# Mutating a nanobody against a winged helix-turn-helix protein

The target is a winged helix-turn-helix domain-containing protein from Pseudomonadota.

Target sequence: RLIFFFIVLVYIEIDTDSYLARVRTAGTEVPITLTLTEFRLLAHMARSPSRVFTRGELLDACMADVSALERTVDSHICRLRKKLEQAGAPGMPEVMRGVGYRLRGVQ

Starting nanobody, numbered sequentially rather than by an antibody scheme: QVQLVESGGGVVQAGGSLRLSCAASGSSFRLLEMAWYRQAPGNVRRLVAAISRDGTTINYEDSVRGRFTISRDNAENTVSLQMNSLKPEDTAIYYCNVDYDDPSDGDVDDSWGQGTQVTVSS

Backbone model:
Amino acid sequence: RLIFFFIVLVYIEIDTDSYLARVRTAGTEVPITLTLTEFRLLAHMARSPSRVFTRGELLDACMADVSALERTVDSHICRLRKKLEQAGAPGMPEVMRGVGYRLRGVQ
Amino acid sequence: QVQLVESGGGVVQAGGSLRLSCAASGSSFRLLEMAWYRQAPGNVRRLVAAISRDGTTINYEDSVRGRFTISRDNAENTVSLQMNSLKPEDTAIYYCNVDYDDPSDGDVDDSWGQGTQVTVSS
Repeated sequence: RLIFFFIVLVYIEIDTDSYLARVRTAGTEVPITLTLTEFRLLAHMARSPSRVFTRGELLDACMADVSALERTVDSHICRLRKKLEQAGAPGMPEVMRGVGYRLRGVQ
Repeated sequence: QVQLVESGGGVVQAGGSLRLSCAASGSSFRLLEMAWYRQAPGNVRRLVAAISRDGTTINYEDSVRGRFTISRDNAENTVSLQMNSLKPEDTAIYYCNVDYDDPSDGDVDDSWGQGTQVTVSS
């Protein structure tokens, strides 16, 4: 299944059958190598891009290791953000201070 | 920092089998989810299989489901990939990837192995 997220000049294609993601910007397409946890986080948030997910929700939905601490989410999000930025999609996922993360609020 | 060494690659006829192994070493780290990826020439590195720390969550890429089996041995800090019914399209460099944390601060990172070549001839 393909999940698409579009905001302004950025288009993210997520294929949950093949666990592949790519970022398309103004005429370029950049595939991203994500760890499985990074992929799960991206795909989960992309289904509701404007929804703010708590760390607990992201742990429950995306982490394979049940005993992981909530701040483990922060580490994975940090690495995901860097990979998205390097591929042309900076500033996502967004931190909603005191609440959690969302992929990116659309207008 | 966790170091990973893959082994078990080689050349095999279509329909054959190989078993890949990946051993993790380092100090003061706890291994979390472990995975195998592969990269064919001219392509991106893609997930093949993953297994959670307690072994209860396993994911396979669709094209290998039923043919490949991922397993882990937490006492030996190893993850293995049994590859049966190999096809020419399975030809790739196979990489081990692990998530790990430092129990002292809970910071999570990942590490990659150097890769091991698997070549399936028709």

Every structure and binding outcome here is predicted, and none is measured.

## Val108 to Pro

The first variant changes Val108 to Pro in the nanobody's CDR3, and it is predicted to bind far worse. Valine rests against the target's Thr72 and His76 while its backbone hydrogen-bonds to Ser75 and Arg79. With proline, the nanobody cannot be placed reliably, perhaps because the ring restricts the backbone shape those bonds need. The starting design remains the running best.

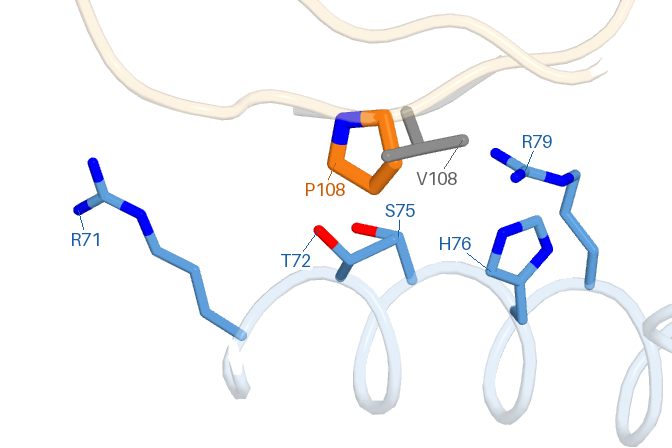
Val108 to Pro, with the old side chain in gray, the new one in orange and target residues Arg71, Thr72, Ser75, His76 and Arg79 in blue. These views use one predicted model apiece and draw its polar contacts as dashes; the text goes by what most predictions agree on, which may be fewer bonds.

## Asp99 to Glu

Changing Asp99 to Glu, also in CDR3, sends computed binding sharply up. Both acids hydrogen-bond to the target's Thr37, but glutamate's extra carbon may let the nanobody settle more comfortably. In CDR2, Arg53 trades a backbone hydrogen bond to target Asp65 for a salt bridge, and Asn59 gains a hydrogen bond to target Tyr19. This variant becomes the running best.

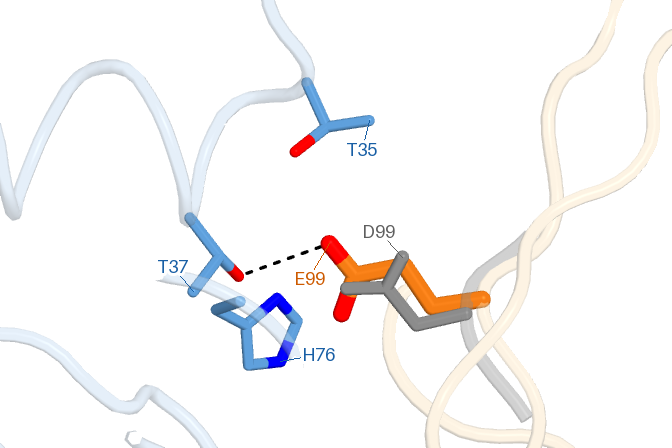
Asp99 to Glu beside the target's Thr35, Thr37 and His76.

## Glu33 to Asp

With Glu33 to Asp in CDR1, predicted affinity is far lower. Glutamate forms a salt bridge with the target's Arg40, whereas the aspartate variant yields no dependable pose. The shorter side chain may hold its charge where Arg40 cannot easily offset it.

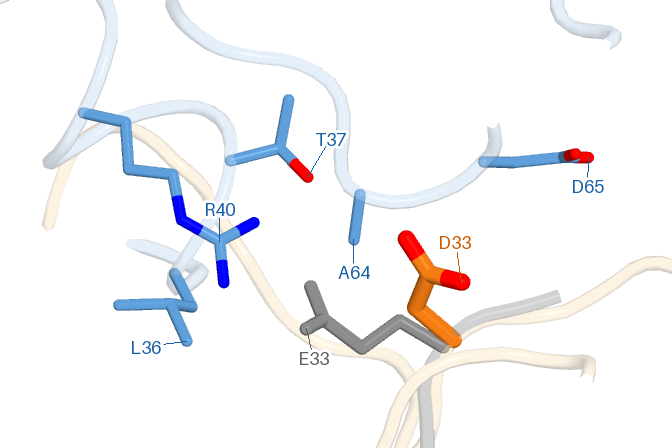
Glu33 to Asp, overlaid on the earlier pose near target Leu36, Arg40 and Ala64.

## Arg30 to Met

The CDR1 mutation Arg30 to Met is predicted to make binding much worse. Arginine only grazes the target's Asp65 and Ser67, yet methionine leaves the placement of the nanobody uncertain. A positive charge near Asp65 may help, though such faint contacts do not explain so large a drop.

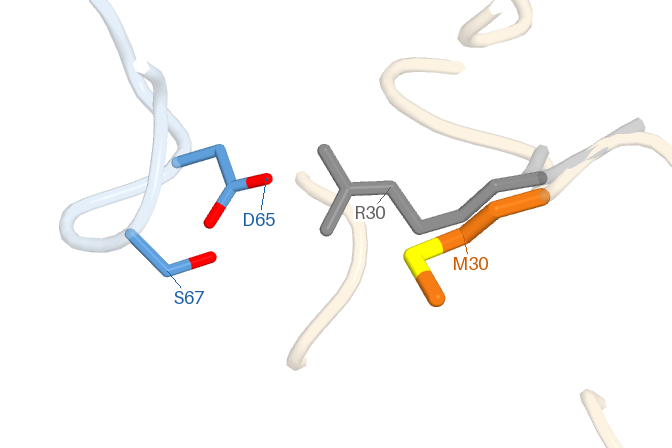
Arg30 to Met, overlaid on the earlier pose beside target Asp65 and Ser67.

## Asp107 to Phe

Back in CDR3, Asp107 to Phe leaves computed binding about the same. Aspartate just brushes the target's Ser75, and phenylalanine finds no lasting partner. The nanobody loses Arg53's salt bridge and Val108's backbone bond to target Ser75 at no clear cost, and the running best is unchanged.

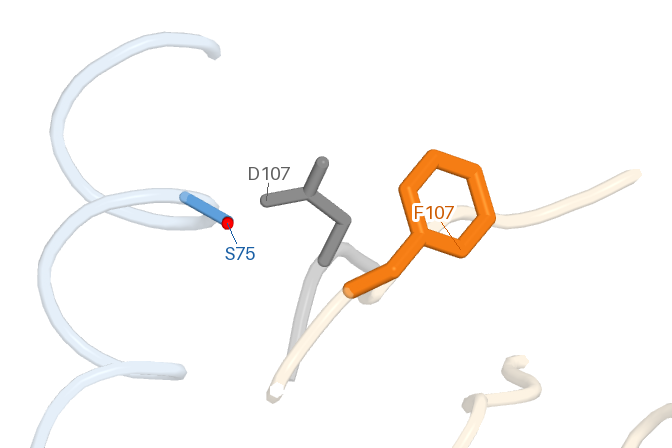
Asp107 to Phe, shown with the target's Ser75.

## Asp105 to Glu

Predicted affinity holds roughly steady after Asp105 to Glu in CDR3. Either residue hydrogen-bonds to the target's Arg71 through its backbone, so a longer acid plausibly adds little. The salt bridge from nanobody Arg53 drops out here too, and the mutation is not kept.

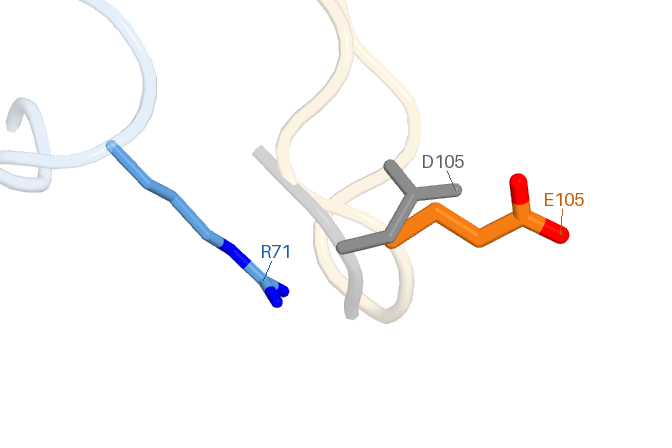
Asp105 to Glu next to the target's Arg71.

## Val108 to Ile

The variant carrying Val108 to Ile is predicted to bind worse. Isoleucine keeps valine's contacts with the target's Thr72, His76 and Ser75 and adds packing against Ser75, while nanobody Arg45 comes to rest on target Thr33. These contacts do not account for the decline, and valine stays.

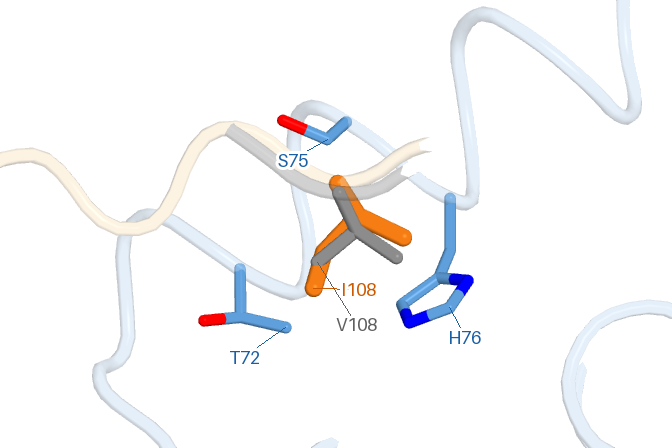
Val108 to Ile among target residues Thr72, Ser75 and His76.

## Glu33 to Ile

With Glu33 to Ile in CDR1, the modelled interface improves. The salt bridge to the target's Arg40 gives way to packing against Leu36 and Ala64, suggesting that this spot suits a nonpolar side chain better than either acid.

Nanobody Glu99 gains contact with target Thr35 and a hydrogen bond to the Leu36 backbone, and nanobody Tyr37 now leans on target Thr33. In exchange, the nanobody's Leu47 and Asn59 leave Leu36, and Val108 loses its bond to target Ser75. The running best now carries Ile33 and Glu99.

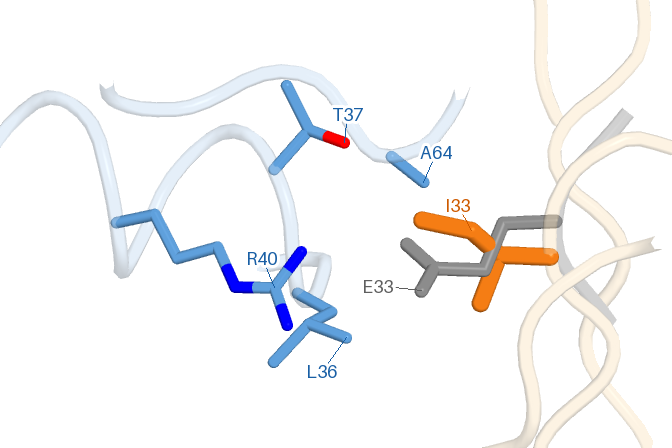
Glu33 to Ile with the target's Leu36, Thr37, Arg40 and Ala64.

## Asp101 to Phe

Mutating Asp101 to Phe in CDR3 makes little difference to predicted affinity. Aspartate has no consistent target contact, and the ring only skims the target's Leu69, probably burying too little surface to matter. The mutation is left behind.

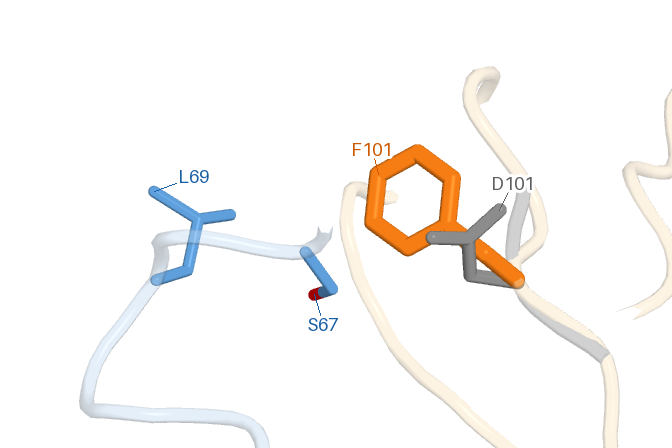
Asp101 to Phe near target Ser67 and Leu69.

## Asp105 to Leu

For Asp105 to Leu, computed binding goes down. The backbone hydrogen bond at this position switches from the target's Arg71 to Arg79, and nanobody Val108 lifts off target Thr72 and His76. The nanobody's Leu47, Ala50 and Asn59 gain packing against target Leu36, but its Tyr37 loses a bond to that residue's backbone. Since glutamate is tolerated, an acidic side chain may help keep CDR3 in position.

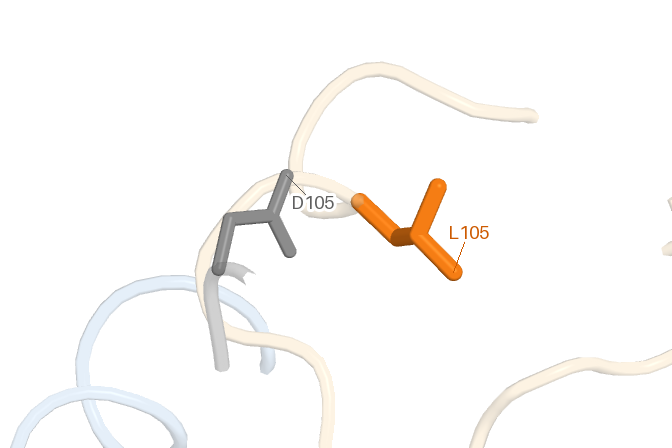
Asp105 to Leu, with the old nanobody overlaid on the new pose and no target residue close enough to draw.

## Asp109 to Gly

The CDR3 variant Asp109 to Gly is predicted to bind about as well as the running best, which stays in place. A salt bridge to the target's Arg79 dwindles to a faint touch, while nanobody Ile33 and Thr57 pick up contacts with target Val66 and Asp65, respectively. The bridge may be worth little, or the new packing may compensate.

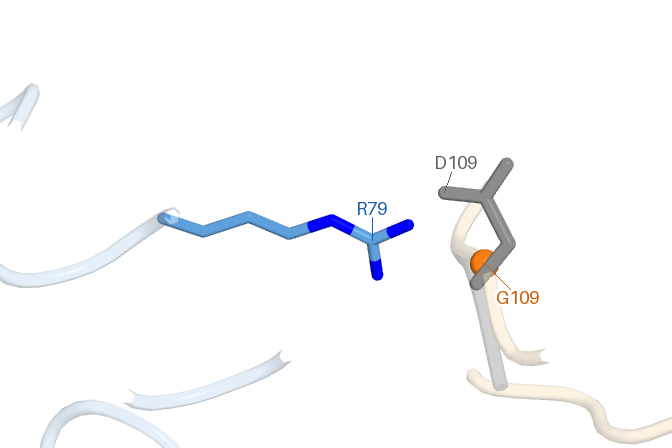
Asp109 to Gly beside the target's Arg79.

## Ser28 to Gly

Ser28 to Gly, in CDR1, leaves predicted affinity essentially unchanged. Neither residue stays in contact with the target, so the serine hydroxyl probably has little to do at the interface. Glycine is not carried forward.

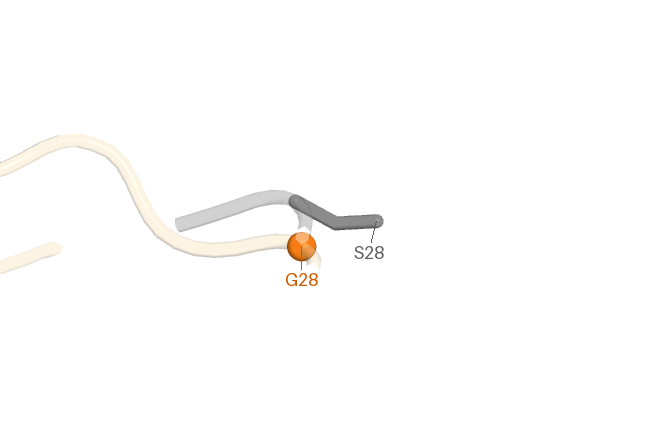
Ser28 to Gly, with no target residue near enough to show.

## Arg53 to Lys

Changing Arg53 to Lys in CDR2 lowers predicted affinity. Arginine forms a salt bridge with the target's Asp65, which lysine hardly reaches despite sharing its charge. Arginine's longer, forked side chain may fit the gap better.

The effects spread: nanobody Asp101 gains contacts with target Ala68 and Leu69, but nanobody Tyr37, Asp105 and Val108 lose theirs with target Leu36, Arg71 and Thr72, respectively.

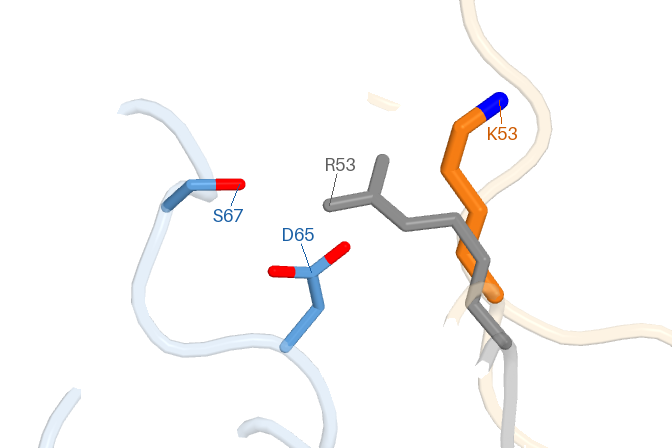
Arg53 to Lys with target Asp65 and Ser67.

## Asp110 to Tyr

After Asp110 to Tyr in CDR3, the modelled interface deteriorates badly. Aspartate lies against the target's Thr35, close to the like charge of Glu38. Tyrosine removes that pairing and packs against Thr35 and Arg79. However, nanobody Glu99 loses its Thr35 contact and its bonds to the backbone of target Leu36 and Thr37, engaging His76 instead. The bulky ring appears to displace a valuable neighbor.

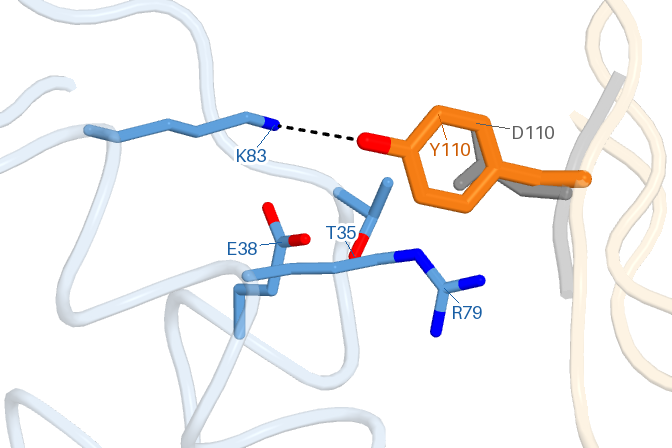
Asp110 to Tyr among the target's Thr35, Glu38, Arg79 and Lys83.

## Asn59 to Tyr

With Asn59 to Tyr in CDR2, the nanobody is predicted to bind worse. Asparagine both touches and hydrogen-bonds to the target's Tyr19. Tyrosine keeps the packing but bonds to the backbone of target Asp17 instead. Framework residues Glu61 and Asp62 lose their contacts with target Ser18 and Asp17, suggesting that the larger side chain pushes this edge apart.

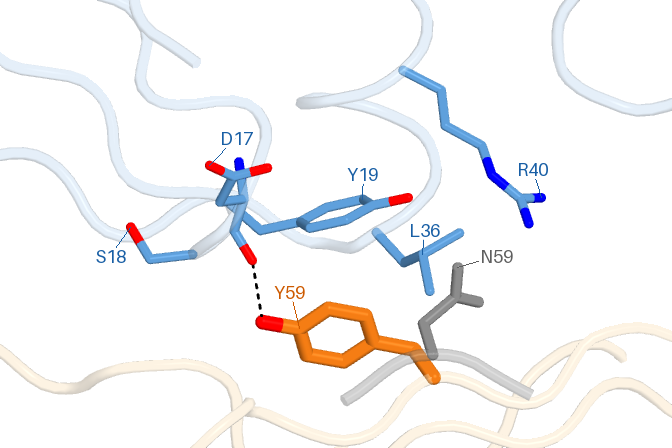
Asn59 to Tyr near target Asp17, Ser18 and Tyr19.

## Glu99 to Thr

Glu99 to Thr brings computed binding down steeply. Glutamate lies against the target's Thr35 and hydrogen-bonds to the Thr37 side chain and the backbone of Leu36 and Thr37. With threonine the pose shifts, leaving it only glancing contact with target Asp74 and Ser75. Nanobody Tyr37 and Val108 also lose their bonds to target Leu36 and Arg79. Like aspartate, threonine is probably too short to do glutamate's job.

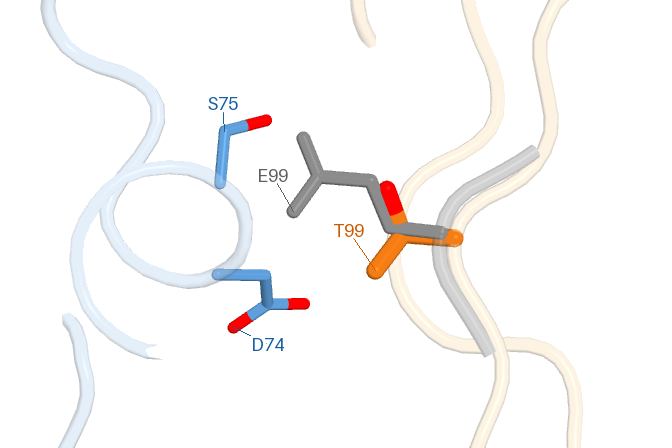
Glu99 to Thr, with the old nanobody overlaid on the new pose near target Asp74 and Ser75.

## Asn97 to His

Changing Asn97 to His in CDR3 has no clear effect on predicted affinity. Histidine turns a marginal contact with the target's Thr35 into fuller packing, and nanobody Asp110 no longer sits close to target Glu38. Both look helpful, but the variant does not replace the running best.

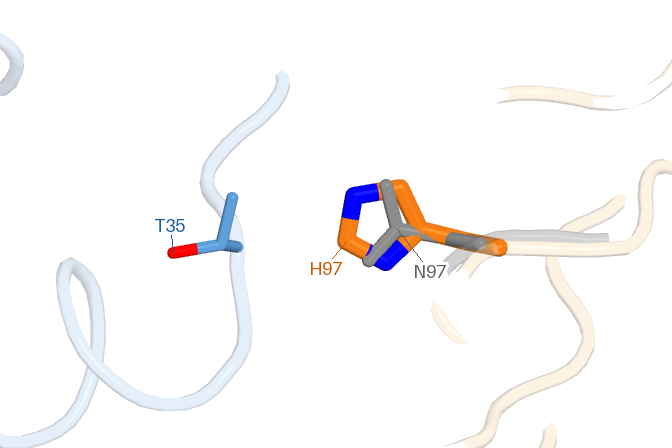
Asn97 to His beside the target's Thr35.

## Val108 to Tyr

Computed binding stays about level with Val108 to Tyr. The ring gives up the target's Thr72, keeps His76 and spreads across Ser75 and Arg79, while the backbone bond to Arg79 survives. It looks like an even trade, and the running best keeps valine.

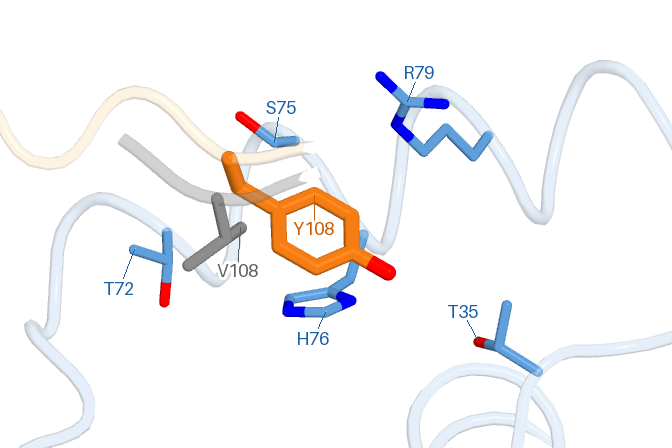
Val108 to Tyr with target Thr72, Ser75, His76 and Arg79.

## Arg53 to Asn

For Arg53 to Asn, predicted affinity is much lower. Arginine pairs with the target's Asp65, while the asparagine variant has no trustworthy pose. Being both short and neutral, asparagine presumably lacks the attraction to Asp65 that lysine partly retains.

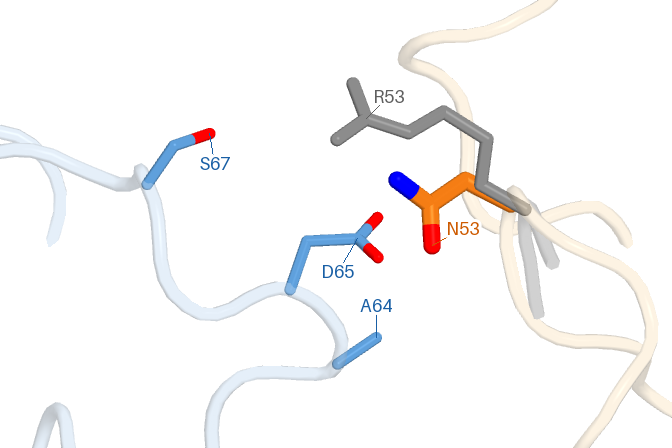
Arg53 to Asn, overlaid on the earlier pose near target Ala64, Asp65 and Ser67.

## The design with Glu33 to Ile and Asp99 to Glu

The best design overall carries Glu33 to Ile and Asp99 to Glu. It is predicted to bind far better than the starting nanobody, and its interface is modelled with confidence.

Final sequence: QVQLVESGGGVVQAGGSLRLSCAASGSSFRLLIMAWYRQAPGNVRRLVAAISRDGTTINYEDSVRGRFTISRDNAENTVSLQMNSLKPEDTAIYYCNVEYDDPSDGDVDDSWGQGTQVTVSS

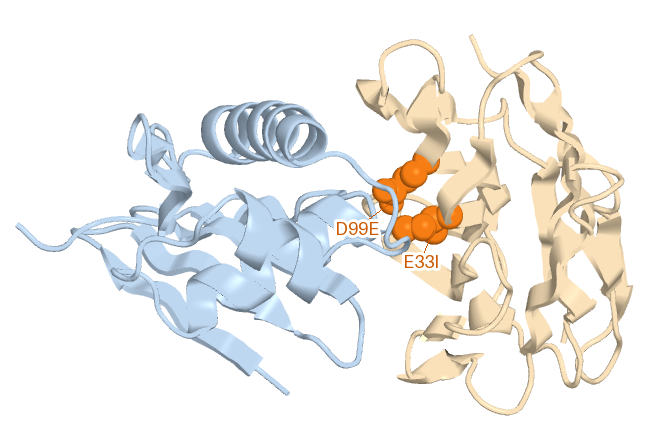
The whole final complex, with the target in pale blue, the nanobody in pale orange and its Ile33 and Glu99 side chains as orange spheres.

## What this target wants from a binder

The predictions favor glutamate at nanobody position 99, long enough to hydrogen-bond to the target's backbone at Leu36 and Thr37. At position 33 they prefer nonpolar isoleucine, against target Leu36 and Ala64, to either acid. Near target Asp65 and Ser67, they favor arginine at nanobody positions 53 and 30, and even lysine falls short at 53.

Around this core, the predictions favor keeping the nanobody's compact, polar Asn59 against target Tyr19 and an acid at position 105. Valine or tyrosine suits position 108, beside the target helix bearing His76. The framework also makes contacts, with Tyr37, Val44 through Leu47 and Trp112 meeting the target around Tyr19, Leu20 and Pro31 through Leu36, although no variant tests those positions.

The mutations to avoid, by these predictions, are those that shorten nanobody residues 53 or 99, put methionine at 30 or leucine at 105, place proline or isoleucine at 108, or bring a bulky tyrosine to 59 or 110. Extra packing alone does not reliably raise computed binding, so each new contact needs weighing against the hydrogen bonds it may disturb.